The binder covers a largely helical face of hemerythrin from Noviherbaspirillum. Aromatic and aliphatic side chains run along this surface, interspersed with polar and charged ones and flanked by loops.

Target sequence: MSTLVWSPQMELGIPGMDSAHQAFFAELAHIAAAPDDQFGALFFLLIAKLERDFEEEEELMERIDFPALNSHREQHARVLSGLHHVVPHVMNGNIGIGRHAIELLQEWFLFHLTTMDLALAVALDMNPGRGDLAASPTISPKPEPPQNRAAG

The starting design is a 93-residue minibinder with three helices: MSEKEEDRQELIDALSKFDEFLTGMIKDALKNRSGFKESMSELREESLKFQDIMRDFEVNPDFSEEDVQKVIDVLAHADSLFMIAFERLLYES

Predicted complex (target, then binder):
Amino acid sequence: MSTLVWSPQMELGIPGMDSAHQAFFAELAHIAAAPDDQFGALFFLLIAKLERDFEEEEELMERIDFPALNSHREQHARVLSGLHHVVPHVMNGNIGIGRHAIELLQEWFLFHLTTMDLALAVALDMNPGRGDLAASPTISPKPEPPQNRAAG
Amino acid sequence: MSEKEEDRQELIDALSKFDEFLTGMIKDALKNRSGFKESMSELREESLKFQDIMRDFEVNPDFSEEDVQKVIDVLAHADSLFMIAFERLLYES
Repeated sequence: MSTLVWSPQMELGIPGMDSAHQAFFAELAHIAAAPDDQFGALFFLLIAKLERDFEEEEELMERIDFPALNSHREQHARVLSGLHHVVPHVMNGNIGIGRHAIELLQEWFLFHLTTMDLALAVALDMNPGRGDLAASPTISPKPEPPQNRAAG
Repeated sequence: MSEKEEDRQELIDALSKFDEFLTGMIKDALKNRSGFKESMSELREESLKFQDIMRDFEVNPDFSEEDVQKVIDVLAHADSLFMIAFERLLYES
């Protein structure tokens, strides 16, 4: 299985999502090329990154009241559960099972990108004011009391 | 019949054919595990073509919330079938 490489044809037109997708494909290429003695650490880091990316996507879906949010969360949870099932095998030295999981994850992610994420992008296009939310998912300007970081 | 209504119907028909293609491909791959990797490569190519079709859908402002919901329902169905295949191959590896 050749390593999946980011291309402009994979863009959904939502800069925040496109940036996250591009970063994830770069990490997939990195772990695919890694030697066996580095694979386990990279595998664990990839799962942690995917967890964060899923949380950010689900937060966006909540903000726009996306009709299939619960189904989307369930699919994310099932993918992560499958990857966590593989972790002890990789930690015990079975790198082959880990590389197989990465191959399946690559195909799942492309499929997910073109189906569920595209459905989300279409929903945001129908509500253009919400499209700007994907550009700044973690820092949202809102009225808050002043925070004194020196008071720690 | 208007040109916009014909374009809309063509996109809905293409989506239905895409769902049927995915369903058949995944069912065949589940029956023949040795061919699944080849099927996944073909799926990647078709997913990129489907992405182009969806972009035409996004730039057509005559599509209703009902049309968007049809897209979401078909894609969710396809994703559910793909998830069954993903889990089977991963847990059985």

All structures and binding effects described here come from computer prediction, not from measurement. Each trial is compared with the current lead, the best design so far, and replacements are always in the binder.

## Trial 1: positions 48 and 79

What follows from L48->F with D79->A? Binder L48 touches target Q9, while binder D79 hydrogen-bonds to target T115 and contacts Q75, F111 and M116.

Result: The pair scores about level with the starting design and is not kept. F48 extends to target M10 and L110, while A79 retains only M116. A gain at one site may offset a loss at the other.

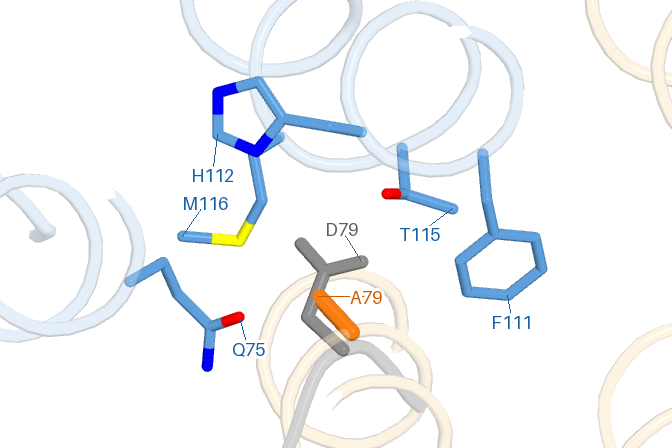
D79->A near target Q75, F111, T115 and M116, with the old side chain gray, the new one orange and target residues blue, as in every close-up. These views use one predicted model apiece and draw its polar contacts as dashes; the text counts only contacts that most of the models share.

## Trial 2: position 93

Does S93->Q matter? This last residue of the binder rests against target H100.

Result: The score is essentially unchanged, and the starting design stays. Glutamine also meets H100, so its extra length seems to add little.

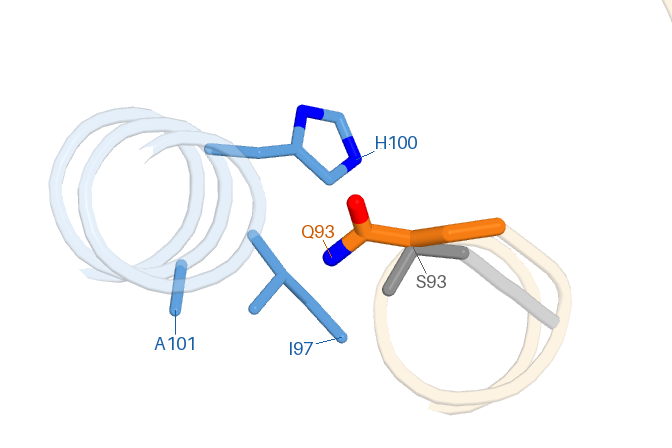
S93->Q beside target I97, H100 and A101.

## Trial 3: positions 41 and 90

How does S41->V with L90->S fare? Binder S41 only grazes target E107, whereas binder L90 nestles among target G82, V86, A101 and L104.

Result: This design scores far below the current lead, with no reliable binding arrangement predicted. A small polar serine probably cannot fill leucine's nonpolar niche, though the effect of V41 cannot be separated out.

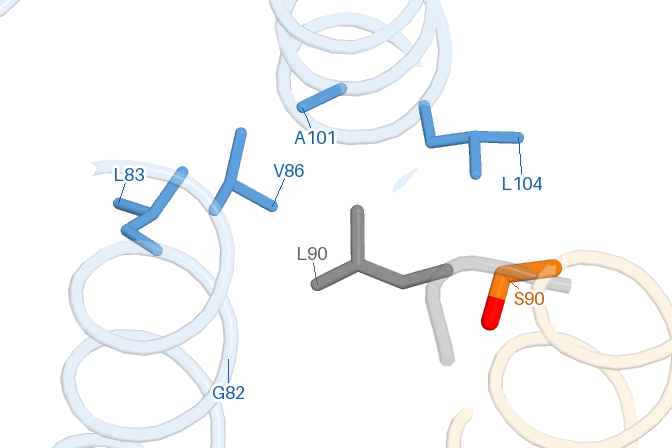
L90->S among target G82, V86, A101 and L104.

## Trial 4: position 82

What does F82->L do alone? The binder's ring, on helix 3, lies against target E107, W108 and F111.

Result: It scores far below the current lead, and the prediction cannot place the binder with confidence. Leucine is still hydrophobic, which suggests that the target's aromatic residues need a broad, flat partner.

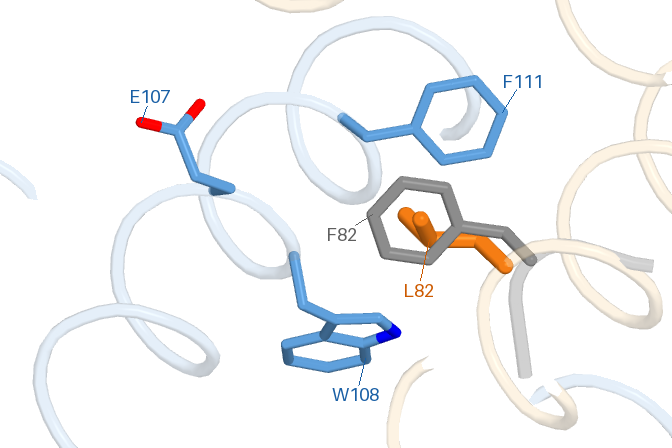
F82->L next to target E107, W108 and F111.

## Trial 5: position 68

What about V68->L? Early in binder helix 3, this valine contacts target V122 and M126.

Result: The variant scores above the starting design and becomes the current lead. L68 keeps those partners and reaches target A123, so the longer side chain probably fills this nonpolar patch more fully. Contacts also shift elsewhere: binder R44 loses its salt bridge to target E107.

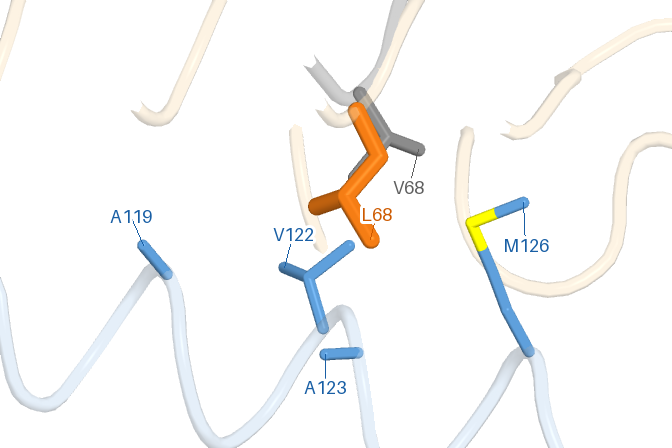
V68->L facing target V122, A123 and M126.

## Trial 6: positions 43, 44 and 51

How do L43->M, R44->E and Q51->H act together on helix 2? Binder L43 touches target L110 and F111. Binder R44 hydrogen-bonds to target S7 and contacts M10 and L110, and binder Q51 meets target L118.

Result: The combination scores above the current lead, and all three replacements carry forward. M43 stays on target F111. H51 hydrogen-bonds to the backbone of target Q9 and E11 while touching M10, T114 and L118. E44 lies against target E107, L110 and F111, despite sharing E107's negative charge. Histidine's mix of hydrogen bonding and ring contact may outweigh that repulsion, but no replacement is tested alone.

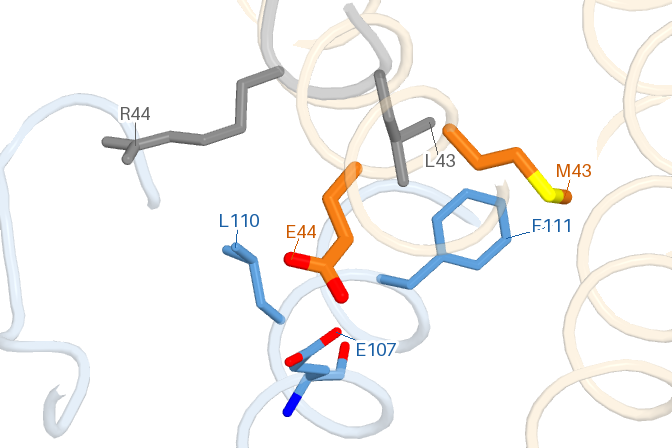
R44->E and L43->M near target E107, L110 and F111, with the old binder overlaid on the new pose.

## Trial 7: positions 58 and 79

What happens when E58->R accompanies D79->A? Binder E58 has no lasting target contact. Binder D79 now hydrogen-bonds to target H112 and T115 and touches Q75 and M116.

Result: Scoring above the current lead, this design takes its place with both replacements. R58 forms a salt bridge with target D125, hydrogen-bonds to the L12 backbone and leans on A121 and V122. A79 gives up the hydrogen bonds but stays against target Q75 and M116. A long, positive side chain near D125 is a plausible source of the gain, although alanine may contribute.

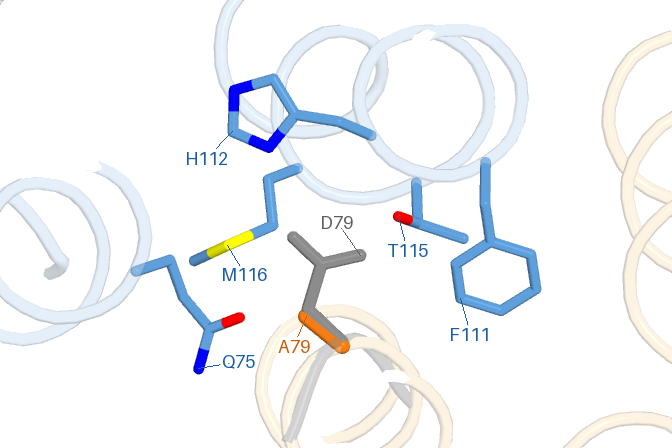
D79->A near target Q75, H112, T115 and M116.

## Trial 8: positions 82, 89 and 90

What comes of F82->L, L89->K and L90->G? Binder F82 meets target E107, W108 and F111. Binder L89 touches target L104 and makes a backbone hydrogen bond with H100, while binder L90 sits among target G82, V86, A101 and L104.

Result: The design scores far below the current lead, and no convincing complex emerges. F82->L is damaging alone in trial 4. Adding a charge and removing a side chain beside target L104 probably compound the problem, and glycine may also loosen the helix.

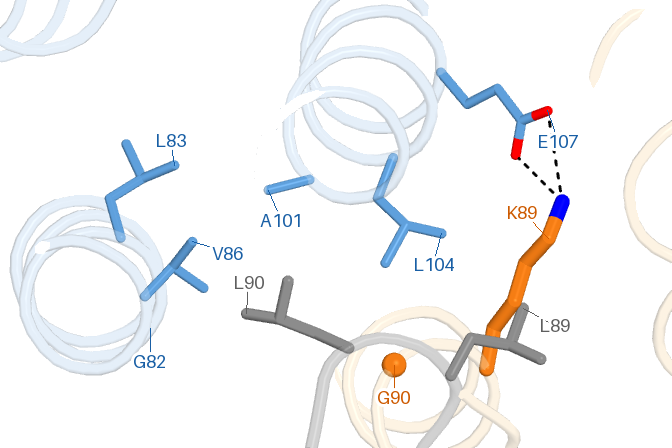
L90->G and L89->K near target G82, V86, A101 and L104.

## Trial 9: position 43

Does M43->Q make a difference? The binder's methionine rests on target F111.

Result: This single replacement scores far below the current lead. Q43 still touches F111, but binder E44 and S47 lose contact with it. Glutamine is close to methionine in size, so the likely trouble is a polar amide against a hydrophobic ring.

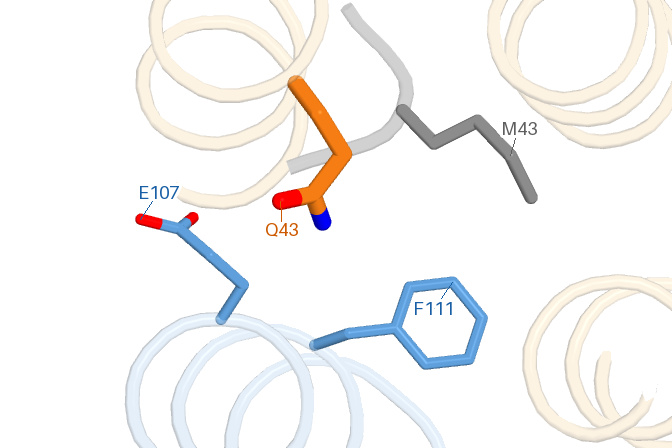
M43->Q beside target E107 and F111.

## Trial 10: positions 51 and 93

How does H51->K fare with S93->Q? Binder H51 hydrogen-bonds to the backbone of target Q9 and E11 and touches T114 and L118. Binder S93 meets target H100.

Result: Together they score far below the current lead. K51 keeps the hydrogen bonds and L118 but loses T114, and Q93 stays by H100. A flexible lysine may fit less snugly than the ring, though Q93, neutral in the starting design, cannot be cleared here.

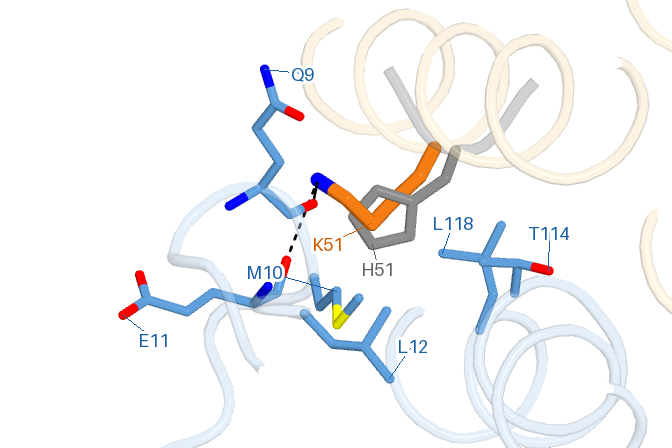
H51->K near target Q9, E11, T114 and L118.

## Trial 11: positions 43, 44 and 48

What do M43->V, E44->R and L48->F bring? Binder M43 contacts target F111, binder E44 lies against target E107 and F111, and binder L48 touches target Q9 and L110.

Result: The score falls far below the current lead's, even though R44 regains a salt bridge with target E107. V43 still meets target F111 and F48 adds M10, but binder S47 loses both its F111 contact and its hydrogen bond to T114. Helix 2 may sit less well, in a way that pairing opposite charges does not rescue.

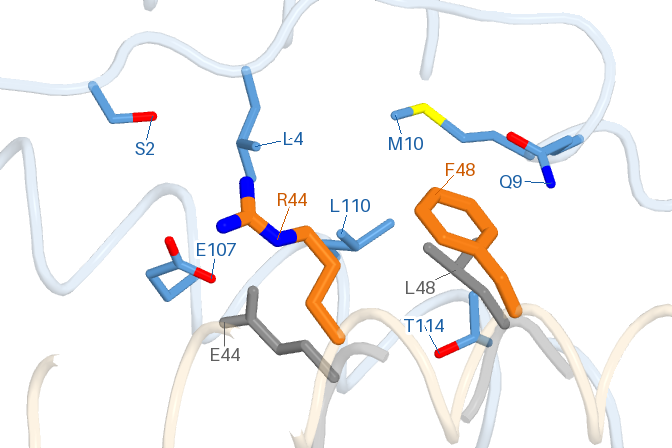
E44->R and L48->F near target L4, Q9, M10, E107 and L110.

## Trial 12: positions 16, 47 and 93

What is the effect of S16->E, S47->V and S93->Q? Binder S16 has no consistent target partner. Binder S47 touches target F111 and hydrogen-bonds to T114, and binder S93 lies by target H100.

Result: This set scores far below the current lead. E16 remains out of contact, and Q93 gains target I97 and a hydrogen bond to H100. V47 touches T114 but loses F111 and has no hydroxyl for hydrogen bonding, a plausible but unisolated cause.

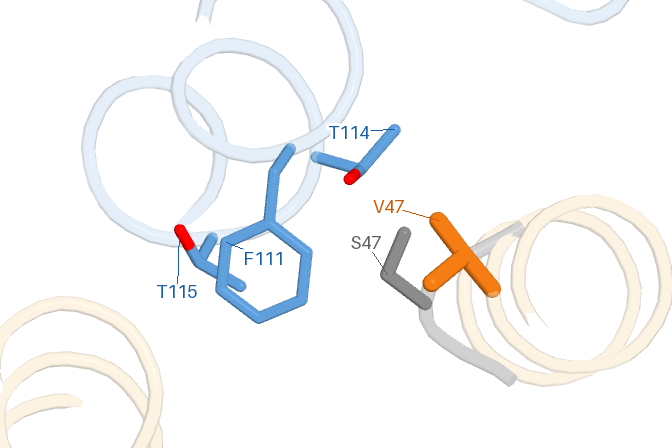
S47->V beside target F111, T114 and T115.

## Trial 13: positions 48, 51 and 82

Where do L48->T, H51->V and F82->V leave the design? Binder L48 meets target Q9 and L110. Binder H51 links the target's Q9 and E11 backbone with T114 and L118, and binder F82 spans target E107, W108 and F111.

Result: It scores far below the current lead. T48 hardly reaches its partners, V51 touches target L12 and T114 without the hydrogen bonds, and V82 retains only F111. These shorter side chains probably leave gaps along both helices.

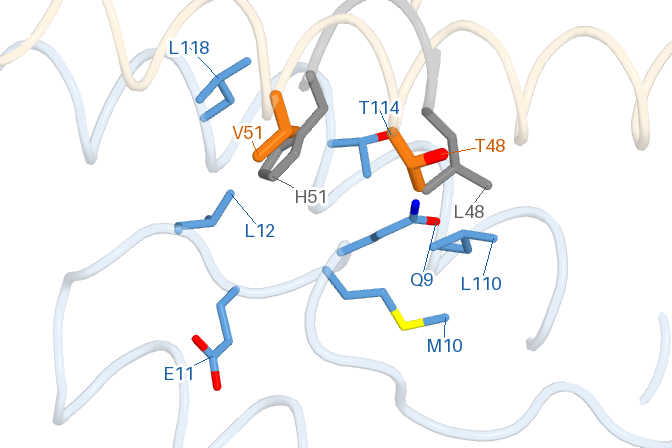
H51->V and L48->T near target Q9, E11, L12, L110, T114 and L118.

## Trial 14: positions 48 and 93

What if L48->F is paired with S93->Q? Binder L48 contacts target Q9 and L110, and binder S93 contacts target H100.

Result: The pair scores far below the current lead, although each appeared in a neutral trial on the starting design. F48 adds target M10 and Q93 keeps H100, while binder E44 slips away from target E107 and F111. The contacts offer no clear explanation; tolerance in one design may not transfer to another.

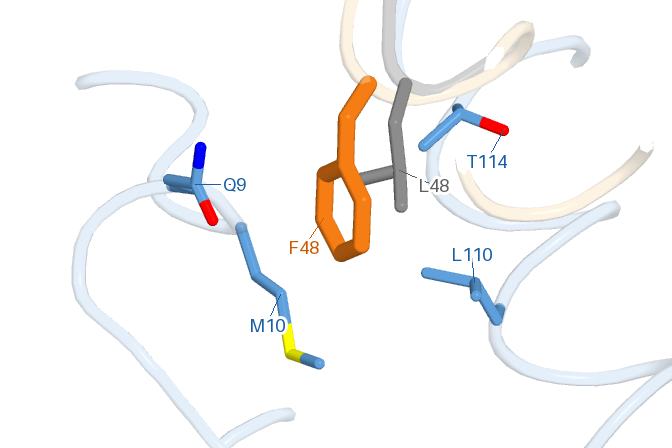
L48->F beside target Q9, M10 and L110.

## Trial 15: position 82

How does F82->V fare by itself? The binder's phenylalanine contacts target E107, W108 and F111.

Result: Valine scores below the current lead. It keeps F111 but loses E107 and W108. As with leucine, an aliphatic side chain seems unable to cover what the ring covers.

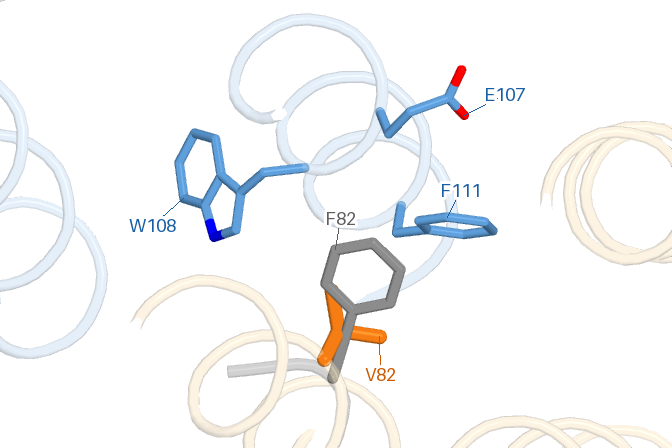
F82->V facing target E107, W108 and F111.

## Trial 16: position 86

What does F86->L change? One helical turn beyond binder F82, this ring touches target V79, L104 and W108.

Result: The replacement scores far below the current lead. L86 keeps L104 and W108 but no longer reaches V79, suggesting that the larger ring is needed to bridge these two target helices.

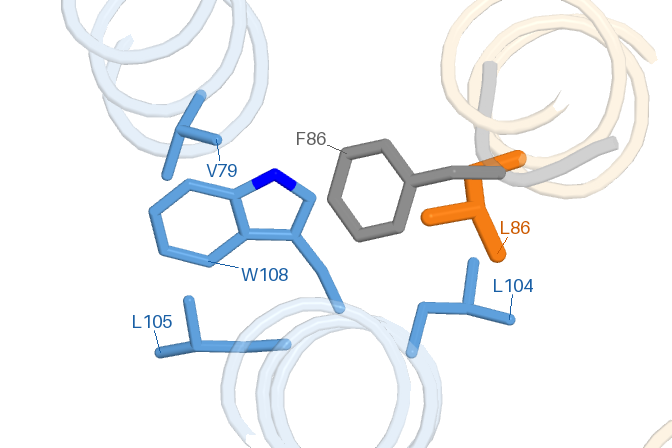
F86->L among target V79, L104 and W108.

## The final design

The best design is the one from trial 7, carrying L43->M, R44->E, Q51->H, E58->R, V68->L and D79->A. It scores far above the start, and its interface is predicted with confidence.

Final sequence: MSEKEEDRQELIDALSKFDEFLTGMIKDALKNRSGFKESMSEMEEESLKFHDIMRDFRVNPDFSEEDLQKVIDVLAHAASLFMIAFERLLYES

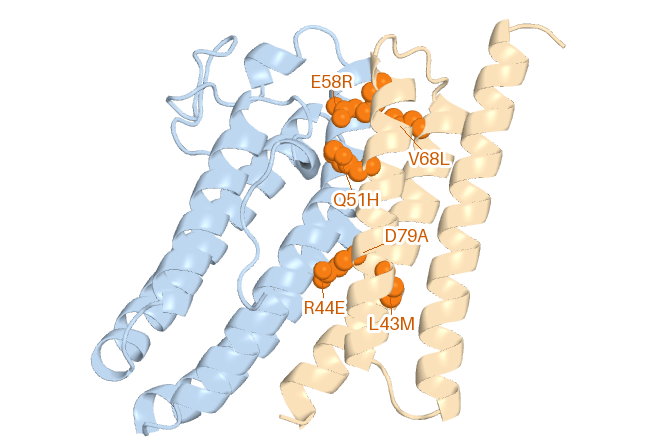
The whole final complex, with the target pale blue, the binder pale orange and side chains that differ from the start as orange spheres.

## What this target wants

The predictions favor a hydrophobic center over target L104, W108 and F111, with aromatic rings at binder 82 and 86 and a nonpolar side chain such as methionine at 43. Leucine at binder 68 suits the patch of target V122, A123 and M126. With less certainty, since they change only in combinations, the predictions favor leucines at binder 48, 89 and 90.

Around this center, and again on evidence from combinations, they favor binder H51 against the target's Q9 and E11 backbone, a small hydrogen-bonding S47 by target T114, and R58 reaching target D125. Binder 79 can do without its acid.

The changes predicted to weaken binding most clearly are trading the rings at binder 82 or 86 for smaller aliphatic side chains and putting a polar amide at 43. An added salt bridge or contact is no guarantee of a better design.